Nanobody variants against a peptidylprolyl isomerase from Imperialibacter

The target was an Imperialibacter peptidylprolyl isomerase: MLTVQKEHIISLRYTMKDDQGVLLEDRMSGRPVEFLYGSGEILPELEANLSGMVPGDVANLNFSTELGNSLVSYFFEVVVEDVRKATESEIANGRPEGAKENTDCGPECECW

The starting nanobody, numbered sequentially along the chain, was: EVQLVESGGGLVQPGGSLRLSCAASGFTIGNYGMSWVRQAPGKGLEWIGTITVFGSTYYNPSLKSLVTISRDNSKNTLYLQMNSLRAEDTATYYCAASRGKIGINKDGNYDYWGQGTTVTVSS

Backbone model:
């Protein structure tokens, strides 16, 4: 199994809550979120906590970061769905290729 | 060529409302985290808020009740609605794009910046 590390594309499912339990983001179902490890596509604190995980791993993570001039805490439940080596082109572009994040749709839909 | 162009600034009375637009070209805003940042005269940059790739919005806690960020991917345009404007909201307002997909912090990591539009709140 490949581990979450530099030069790899990670497919992640997650929920994200604030310190009062308010659900901020829910990407646990549907398509996983793909990102290139180390590219700045996710919070650095989240990325550090994911390091070394393998596909199938589940974790509950808690860390603090700054938002505006305030310190905030986030609570994540994460599922690492897949880890694959990035291509040279993906490393050069700083993002996954073939991702379905580009939209041709209006604001009411997610295009895949 | 990547470009972000803010518009909609101008003179507004205290208590008024204003909607700023940021038209993007050379890239698709739906693939980026899109942010508003402002700079009052003689002050540093102040982050206003961000809308992520997936549509989640984050706001500077000091401004949360006063601002709303939205986007229209079909027009490749980001919006900032400001209400109950005060003299201290006088600033140059910038839009910016970053690669962030999951949450945000203050560092931003902005790949692209607009040139700004000036809002003056005065009687």
């Amino acid at each position: 199994m490949l581990t979450v590390q530099k030069e790899h594309i990670i497919s992640l499912r997650y929920t994200m809550k604030d310190d009062q339990g308010v659900l901020l983001e829910d990407r646990m179902s549907g398509r996983p979120v793909e990102f290139l490890y180390g590219s700045g596509e996710i919070l650095p604190e989240l990325e550090a906590n994911l390091s070394g995980m393998v596909p199938g791993d589940v974790a509950n993570l808690n860390f603090s970061t700054e938002l505006g001039n305030s310190l905030v805490s986030y609570f994540f439940e994460v599922v690492v769905e897949d880890v694959r080596k990035a291509t040279e082109s993906e490393i050069a572009n700083g993002r996954p290729e073939g991702a379905k994040e580009n939209t041709d749709c209006g604001p009411e839909c997610e295009c895949w | 060529e990547v470009q972000l162009v803010e518009s909609g600034g101008g003179l507004v009375q205290p208590g008024g409302s204003l909607r700023l637009s940021c038209a993007a070209s050379g890239f698709t805003i739906g693939n980026y985290g899109m942010s508003w940042v402002r700079q009052a005269p003689g002050k540093g940059l102040e982050w206003i808020g961000t809308i992520t790739v997936f549509g989640s919005t984050y706001y500077n806690p000091s401004l949360k009740s006063l601002v709303t960020i939205s986007r229209d991917n079909s027009k490749n345009t980001l919006y900032l609605q400001m209400n109950s404007l005060r003299a201290e909201d006088t600033a140059t307002y910038y839009c910016a794009a970053s690669r962030g997909k999951i949450g945000i912090n203050k560092d931003g990591n902005y790949d692209y910046w607009g040139q700004g539009t000036t809002v003056t709140v005065s009687s």

All structures and binding effects here were inferred by computation rather than measured.

The first candidate carried I102M, in the binder's CDR3. The bottom line was poorer predicted binding, so the starting design stayed. Ile102 had rested against a hydrophobic patch formed by target Tyr14, Val33, Ile42, Leu46 and Phe76. Methionine kept most of that patch but lost Val33, the pose shifted, and binder Trp47 came away from target Gly68. Both side chains are nonpolar, so the branched shape of isoleucine probably mattered.

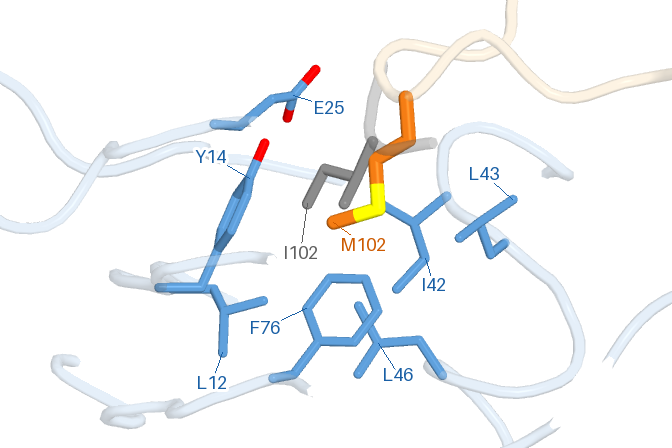
I102M near target Tyr14, Ile42, Leu46 and Phe76, with the old side chain gray, the new one orange and target residues blue. Only one of the repeated predictions is pictured each time, with dashes for its possible hydrogen bonds; some don't hold up in repeat predictions, and the text doesn't count them.

When G103K and I104L went into CDR3 together, predicted affinity fell sharply. The backbone of Gly103 had hydrogen-bonded to target Glu25, and Ile104 had leaned on target Leu67. This candidate could not be placed reliably. Lysine may have crowded a turn that needed glycine, though the leucine could also have contributed.

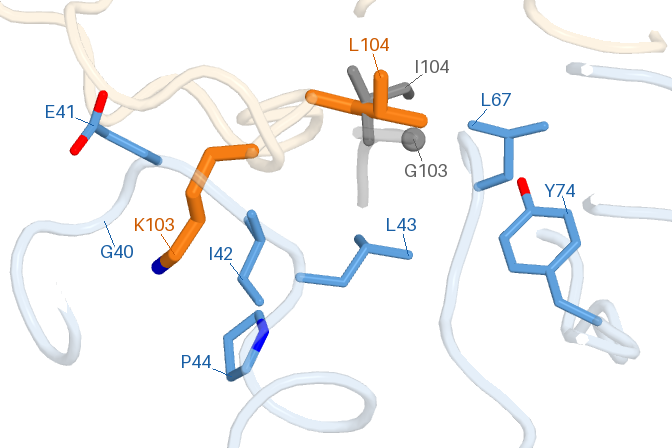
G103K and I104L laid onto the earlier pose, near target Glu41, Leu43 and Leu67.

Incorporating K101G and I102V, also in CDR3, was predicted to reduce affinity greatly. Binder Lys101 had formed salt bridges with target Glu41 and Glu101, and hydrogen bonds to the target backbone at Glu34 and Glu41. No dependable pose emerged for the pair. Glycine removed the charged side chain while valine shortened its hydrophobic neighbour, and either loss could have been costly.

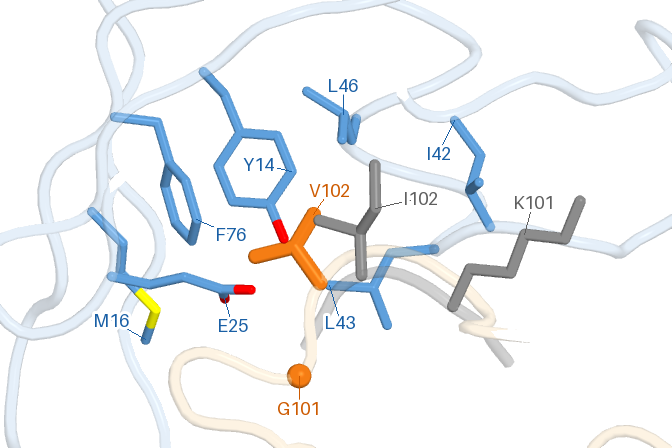
K101G and I102V with target Tyr14, Ile42, Leu46 and Phe76.

The CDR1 pair N31D and G33A, versus the best design so far, was computed to be about equivalent and was not kept. Binder Asn31 had only grazed target Arg95 and the stretch from Glu101 to Thr103, and aspartate made no lasting contact. Neither glycine nor alanine at binder position 33 engaged the target, so there was apparently little to gain or lose.

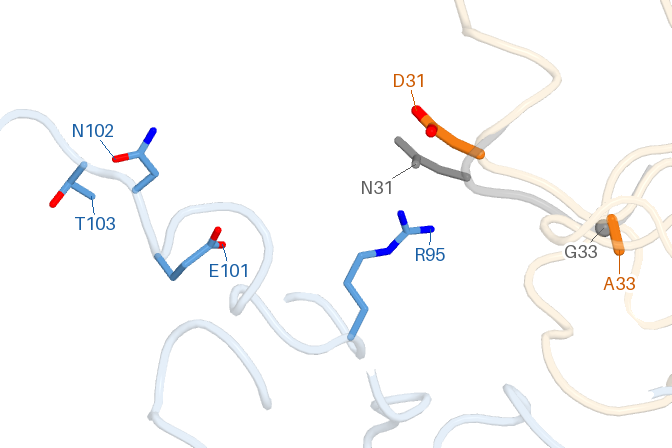
N31D and G33A with target Arg95, Glu101, Asn102 and Thr103.

With I102N alone, predicted binding weakened drastically, and the binder's placement became uncertain. Asparagine is not far from isoleucine in size, but its amide needs hydrogen-bond partners. The aromatic and aliphatic side chains that had surrounded Ile102 probably offered little compensation for taking such a group out of water.

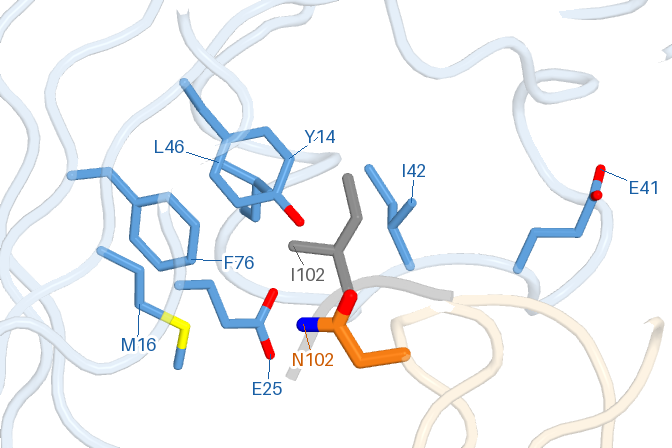
I102N laid onto the earlier pose, among target Tyr14, Ile42, Leu46 and Phe76.

V53T and F54P, in CDR2, were a probable and severe impairment in the prediction. Binder Val53 had made no consistent contact, whereas Phe54 had lain against target Arg27 and Val33. The new contacts could not be trusted. Proline removes the aromatic ring and restricts the backbone, which made it the likelier cause, but it was not tested alone.

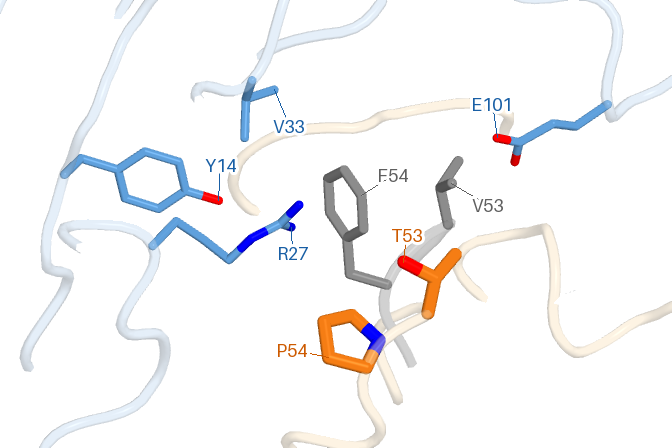
V53T and F54P with target Tyr14, Arg27 and Val33.

The bottom line on G100E with I102L, back in CDR3, was much poorer predicted binding, with no convincing pose. Gly100 had brushed target Gly40 and Glu41, so a glutamate there may have met charge repulsion. Leucine also moved the side-chain branch point at position 102, possibly spoiling the fit to the hydrophobic patch.

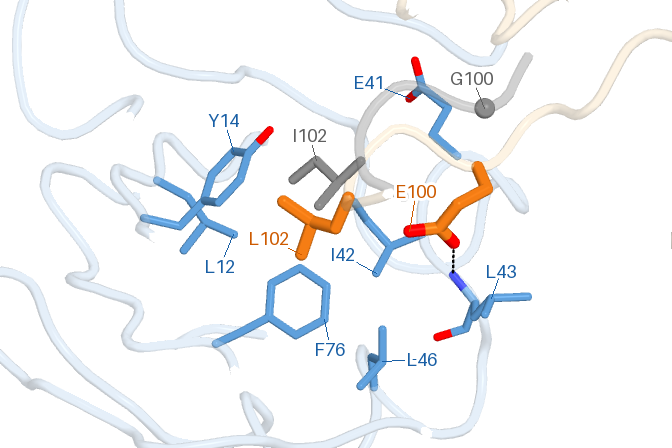
G100E and I102L with target Tyr14, Glu41, Ile42 and Phe76.

When F54R went into CDR2 and N105Y into CDR3, expected affinity dropped steeply, and the complex could not be modelled with confidence. Asn105 had no stable target contact to lose. Arginine at position 54 replaced the ring beside target Arg27 and Val33 with a charge matching that of Arg27, a plausible penalty that this pairing could not isolate.

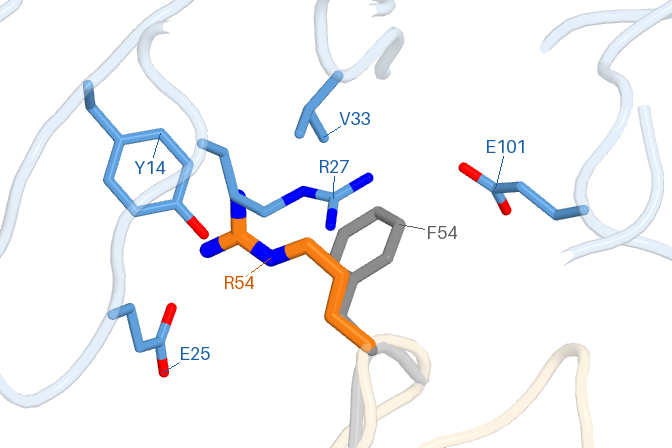
F54R laid onto the earlier pose, near target Glu25, Arg27 and Val33.

Incorporating I102V with N105Y cut predicted affinity heavily. In a shifted pose, Val102 kept target Tyr14, Ile42 and Phe76 and gained a backbone hydrogen bond with Leu43, but lost Val33 and Leu46. Tyr105 reached target Leu43 and Leu67 and hydrogen-bonded to Tyr74. Elsewhere, binder Ser56 gained a hydrogen bond to target Glu25, Arg99 lost one to target Gly94, and Ile104 traded target Leu67 for Ile42. The new contacts may not have repaid the thinner coverage of the hydrophobic patch, although neither substitution was tried by itself.

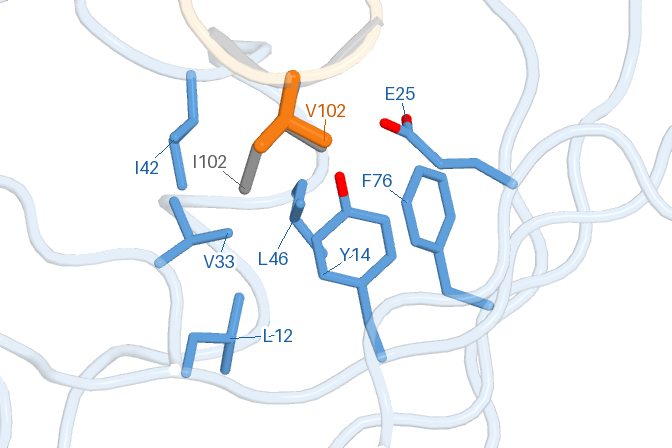
I102V with target Tyr14, Val33, Ile42, Leu46 and Phe76.

Y58F in CDR2, versus the best design so far, was predicted to be stronger and was carried forward. Tyr58 had touched target Met16 and Glu25 and hydrogen-bonded to the latter. Phenylalanine kept only Met16, but binder Thr52 and Ser56 now hydrogen-bonded to Glu25, and Phe54 settled against it. Removing the hydroxyl seemingly freed that carboxylate for better-placed partners.

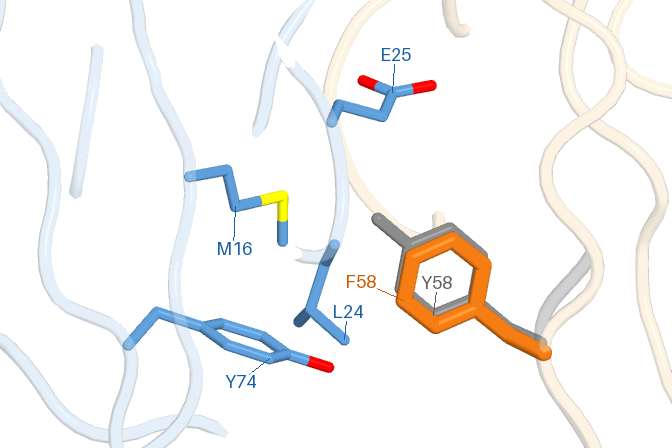
Y58F with target Met16, Leu24, Glu25 and Tyr74.

With R99E added to CDR3 of the Phe58 design, modelled binding weakened greatly and no reliable pose remained. Arg99 had lain along target Glu41 and hydrogen-bonded to the target backbone at Asn93 and Gly94. A glutamate side chain cannot donate those bonds, and it would probably have repelled Glu41.

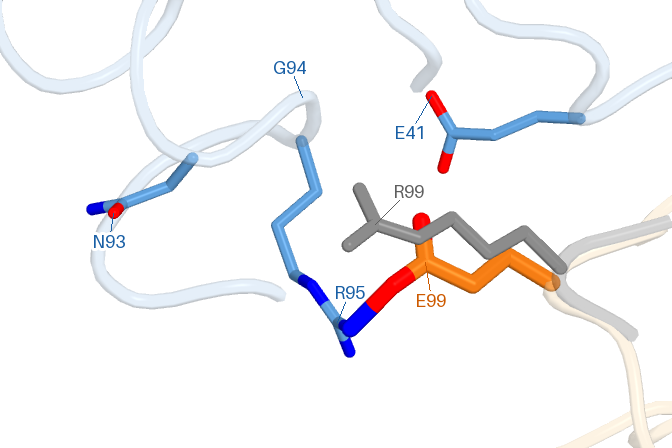
R99E with target Glu41, Asn93, Gly94 and Arg95.

G103K with I104R was computed to be a probable major impairment, leaving the binding geometry unresolved. In the best design so far, Gly103 lightly touched target Met16 and Leu43, and Ile104 rested on Leu67. Long cationic side chains presumably suited these nonpolar neighbours poorly. Both candidates containing G103K fared badly, which cast suspicion on the lysine without proving it responsible.

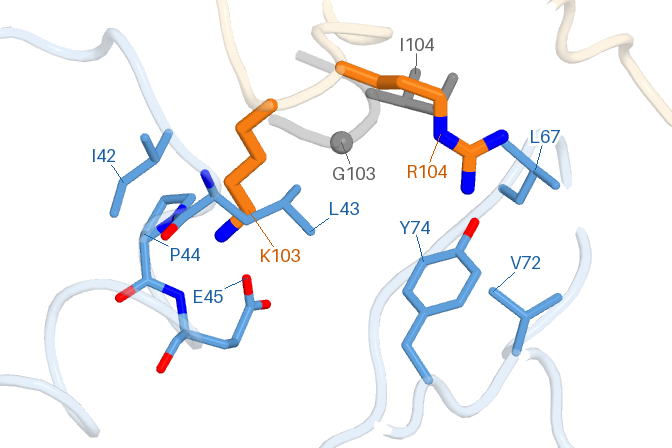
G103K and I104R laid onto the earlier pose, near target Leu43, Leu67 and Tyr74.

The bottom line on G100Q was that predicted binding was essentially unaffected, so glycine stayed. Where Gly100 had skimmed target Gly40 and Glu41, glutamine pressed against Glu41 and Ile42. The pose shifted, with binder Ile104 moving from target Leu67 to Tyr74 and Lys106 from target Glu66 to Leu67, while binder Tyr32 lost a hydrogen bond to target Arg95. There was room for a side chain, but the gains and losses appeared to cancel.

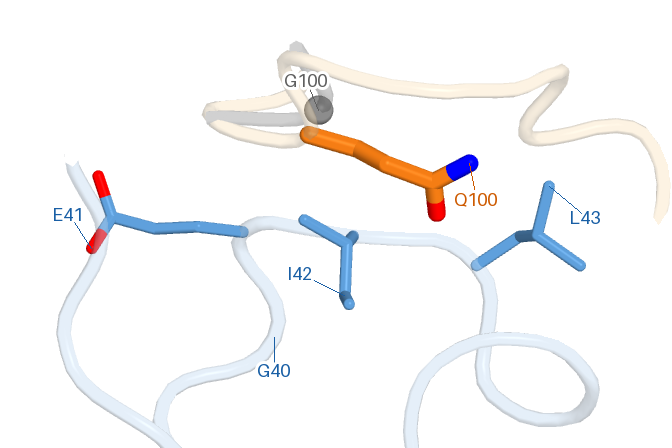
G100Q with target Gly40, Glu41, Ile42 and Leu43.

When N31I in CDR1 was combined with F54D in CDR2, predicted affinity plunged and no credible pose was found. Asn31 had been largely free of the target, while Phe54 had covered target Glu25, Arg27 and Val33. Aspartate gave up that broad surface and would have brought a negative charge near Glu25, making it the more plausible culprit.

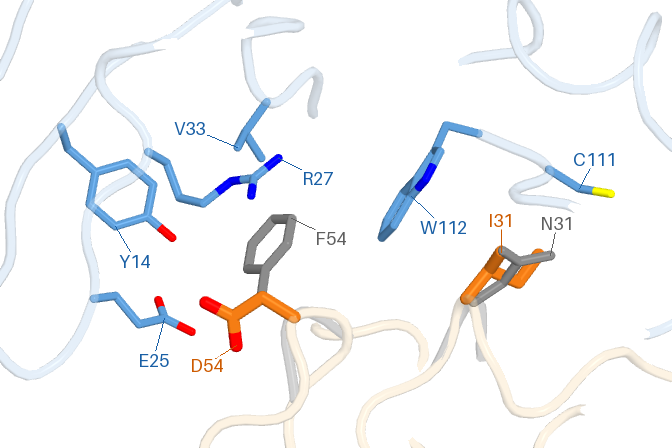
N31I and F54D laid onto the earlier pose, near target Glu25, Arg27, Val33 and Trp112.

Incorporating S56T in CDR2 and K106P in CDR3 boosted predicted affinity, and both joined Y58F in the best design so far. Threonine preserved serine's hydrogen bond and close contact with target Glu25. Pro106 sat against target Leu67, whereas lysine had touched Glu66. Binder Phe58 also reached target Tyr74, although the bond from binder Tyr32 to target Arg95 was lost. Proline may have supplied nonpolar surface and a stiffer loop, but the credit belonged to the pair.

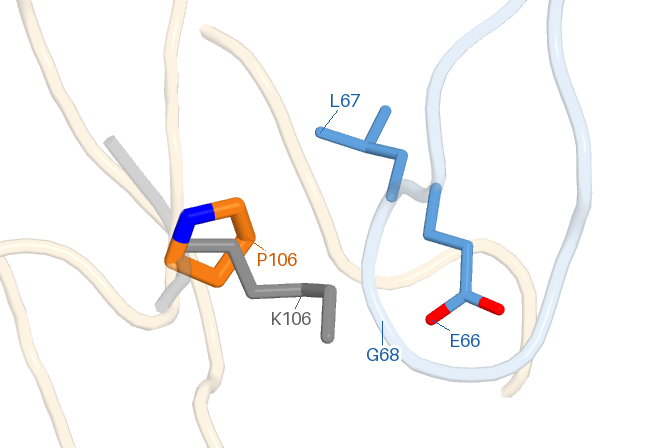
K106P with target Glu66, Leu67 and Gly68.

V53L in CDR2 with I104P in CDR3 was modelled as a probable improvement, and both were kept. Leu53 reached target Trp112, where the shorter valine had found no regular partner. Pro104 retained isoleucine's contact with target Leu67 and added Leu43. Each substitution extended the hydrophobic contact, so either or both could have helped.

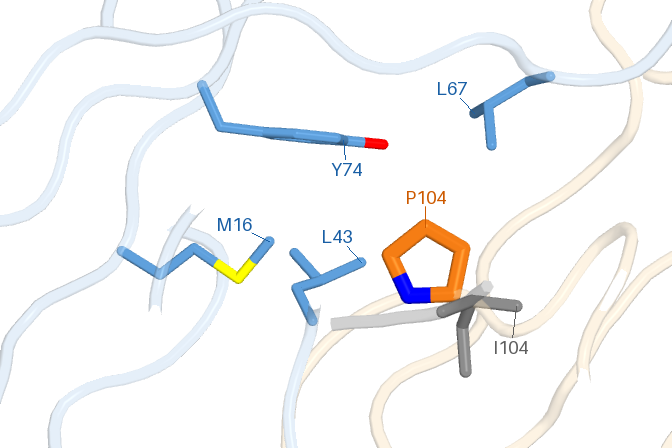
I104P with target Met16, Leu43, Leu67 and Tyr74.

With F58Q in CDR2 and R99Y in CDR3, predicted binding weakened substantially. Gln58 hydrogen-bonded to target Tyr74 but gave up Met16. Tyr99 touched target Glu41 and Arg95 and removed a like-charge pairing with Arg95, but lost arginine's hydrogen bond to the Asn93 backbone. Binder Thr56 gained a bond to the backbone of target Leu24, while Leu53 left target Trp112. The added polar contacts apparently did not replace what was lost.

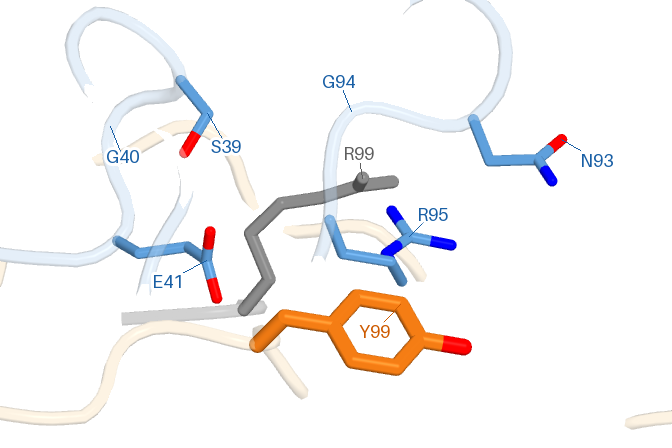
R99Y with target Glu41, Asn93, Gly94 and Arg95.

K101I with I102R, in CDR3, came out of the prediction as a probable large impairment and was not kept. In a shifted pose, Ile101 touched target Val33 and Ile42 and held the backbone bond with Glu41, but lost the Glu41 salt bridge, the Glu34 hydrogen bond and the Trp112 contact. Arg102 lay against target Glu41 and Ile42, abandoning the rest of the hydrophobic patch and moving its backbone bond from Leu43 to Glu41. Swapping the charged and nonpolar positions likely mismatched both.

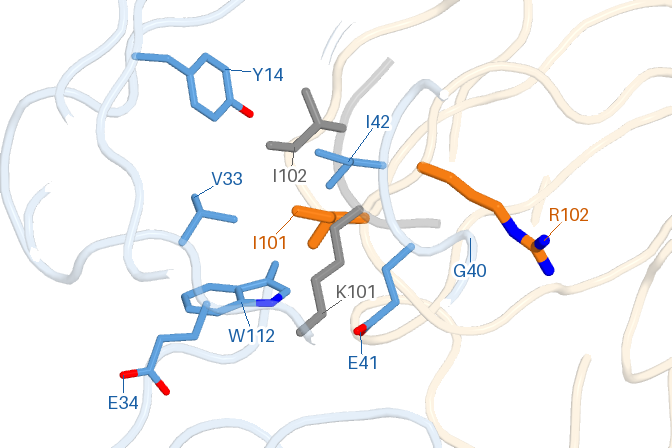
K101I and I102R with target Tyr14, Val33, Glu34, Glu41 and Ile42.

The best design overall carried V53L, S56T, Y58F, I104P and K106P. It had a confidently modelled interface and was predicted to bind far better than the start. Its sequence was: EVQLVESGGGLVQPGGSLRLSCAASGFTIGNYGMSWVRQAPGKGLEWIGTITLFGTTFYNPSLKSLVTISRDNSKNTLYLQMNSLRAEDTATYYCAASRGKIGPNPDGNYDYWGQGTTVTVSS

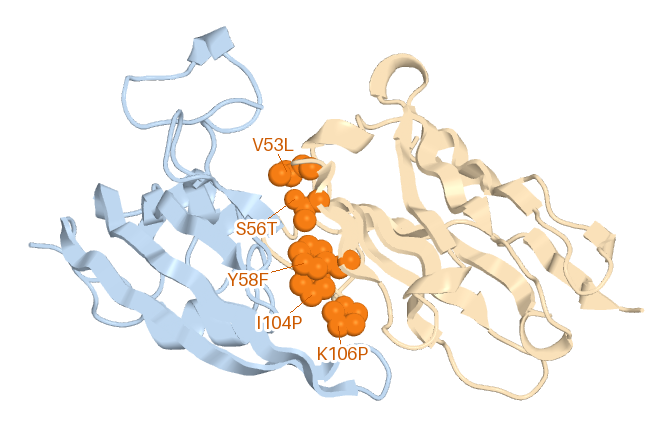
The whole final complex, with the target pale blue, the binder pale orange and side chains that differ from the start as orange spheres.

For this target, the predictions favored a CDR3 built around Ile102, whose branched nonpolar side chain covered target Tyr14, Val33, Ile42, Leu46 and Phe76. Beside it, they favored the cationic hydrogen-bond donors Arg99 and Lys101, facing target Glu41 and nearby backbone, and an unchanged Gly103. Prolines at binder positions 104 and 106 appeared to suit the surface around target Leu67, though each arrived with a partner substitution. In CDR2, the preferred design had small hydroxyl side chains at 52 and 56 for target Glu25, leucine at 53 for target Trp112, phenylalanine at 54 for target Arg27 and Val33, and phenylalanine rather than tyrosine at 58 for target Met16.

The predictions argued against a polar or differently shaped residue at binder position 102 and an acid at 99. On the weaker evidence of paired substitutions, they also disfavored removing Lys101 or the Phe54 ring, and placing long cationic side chains at 103 and 104.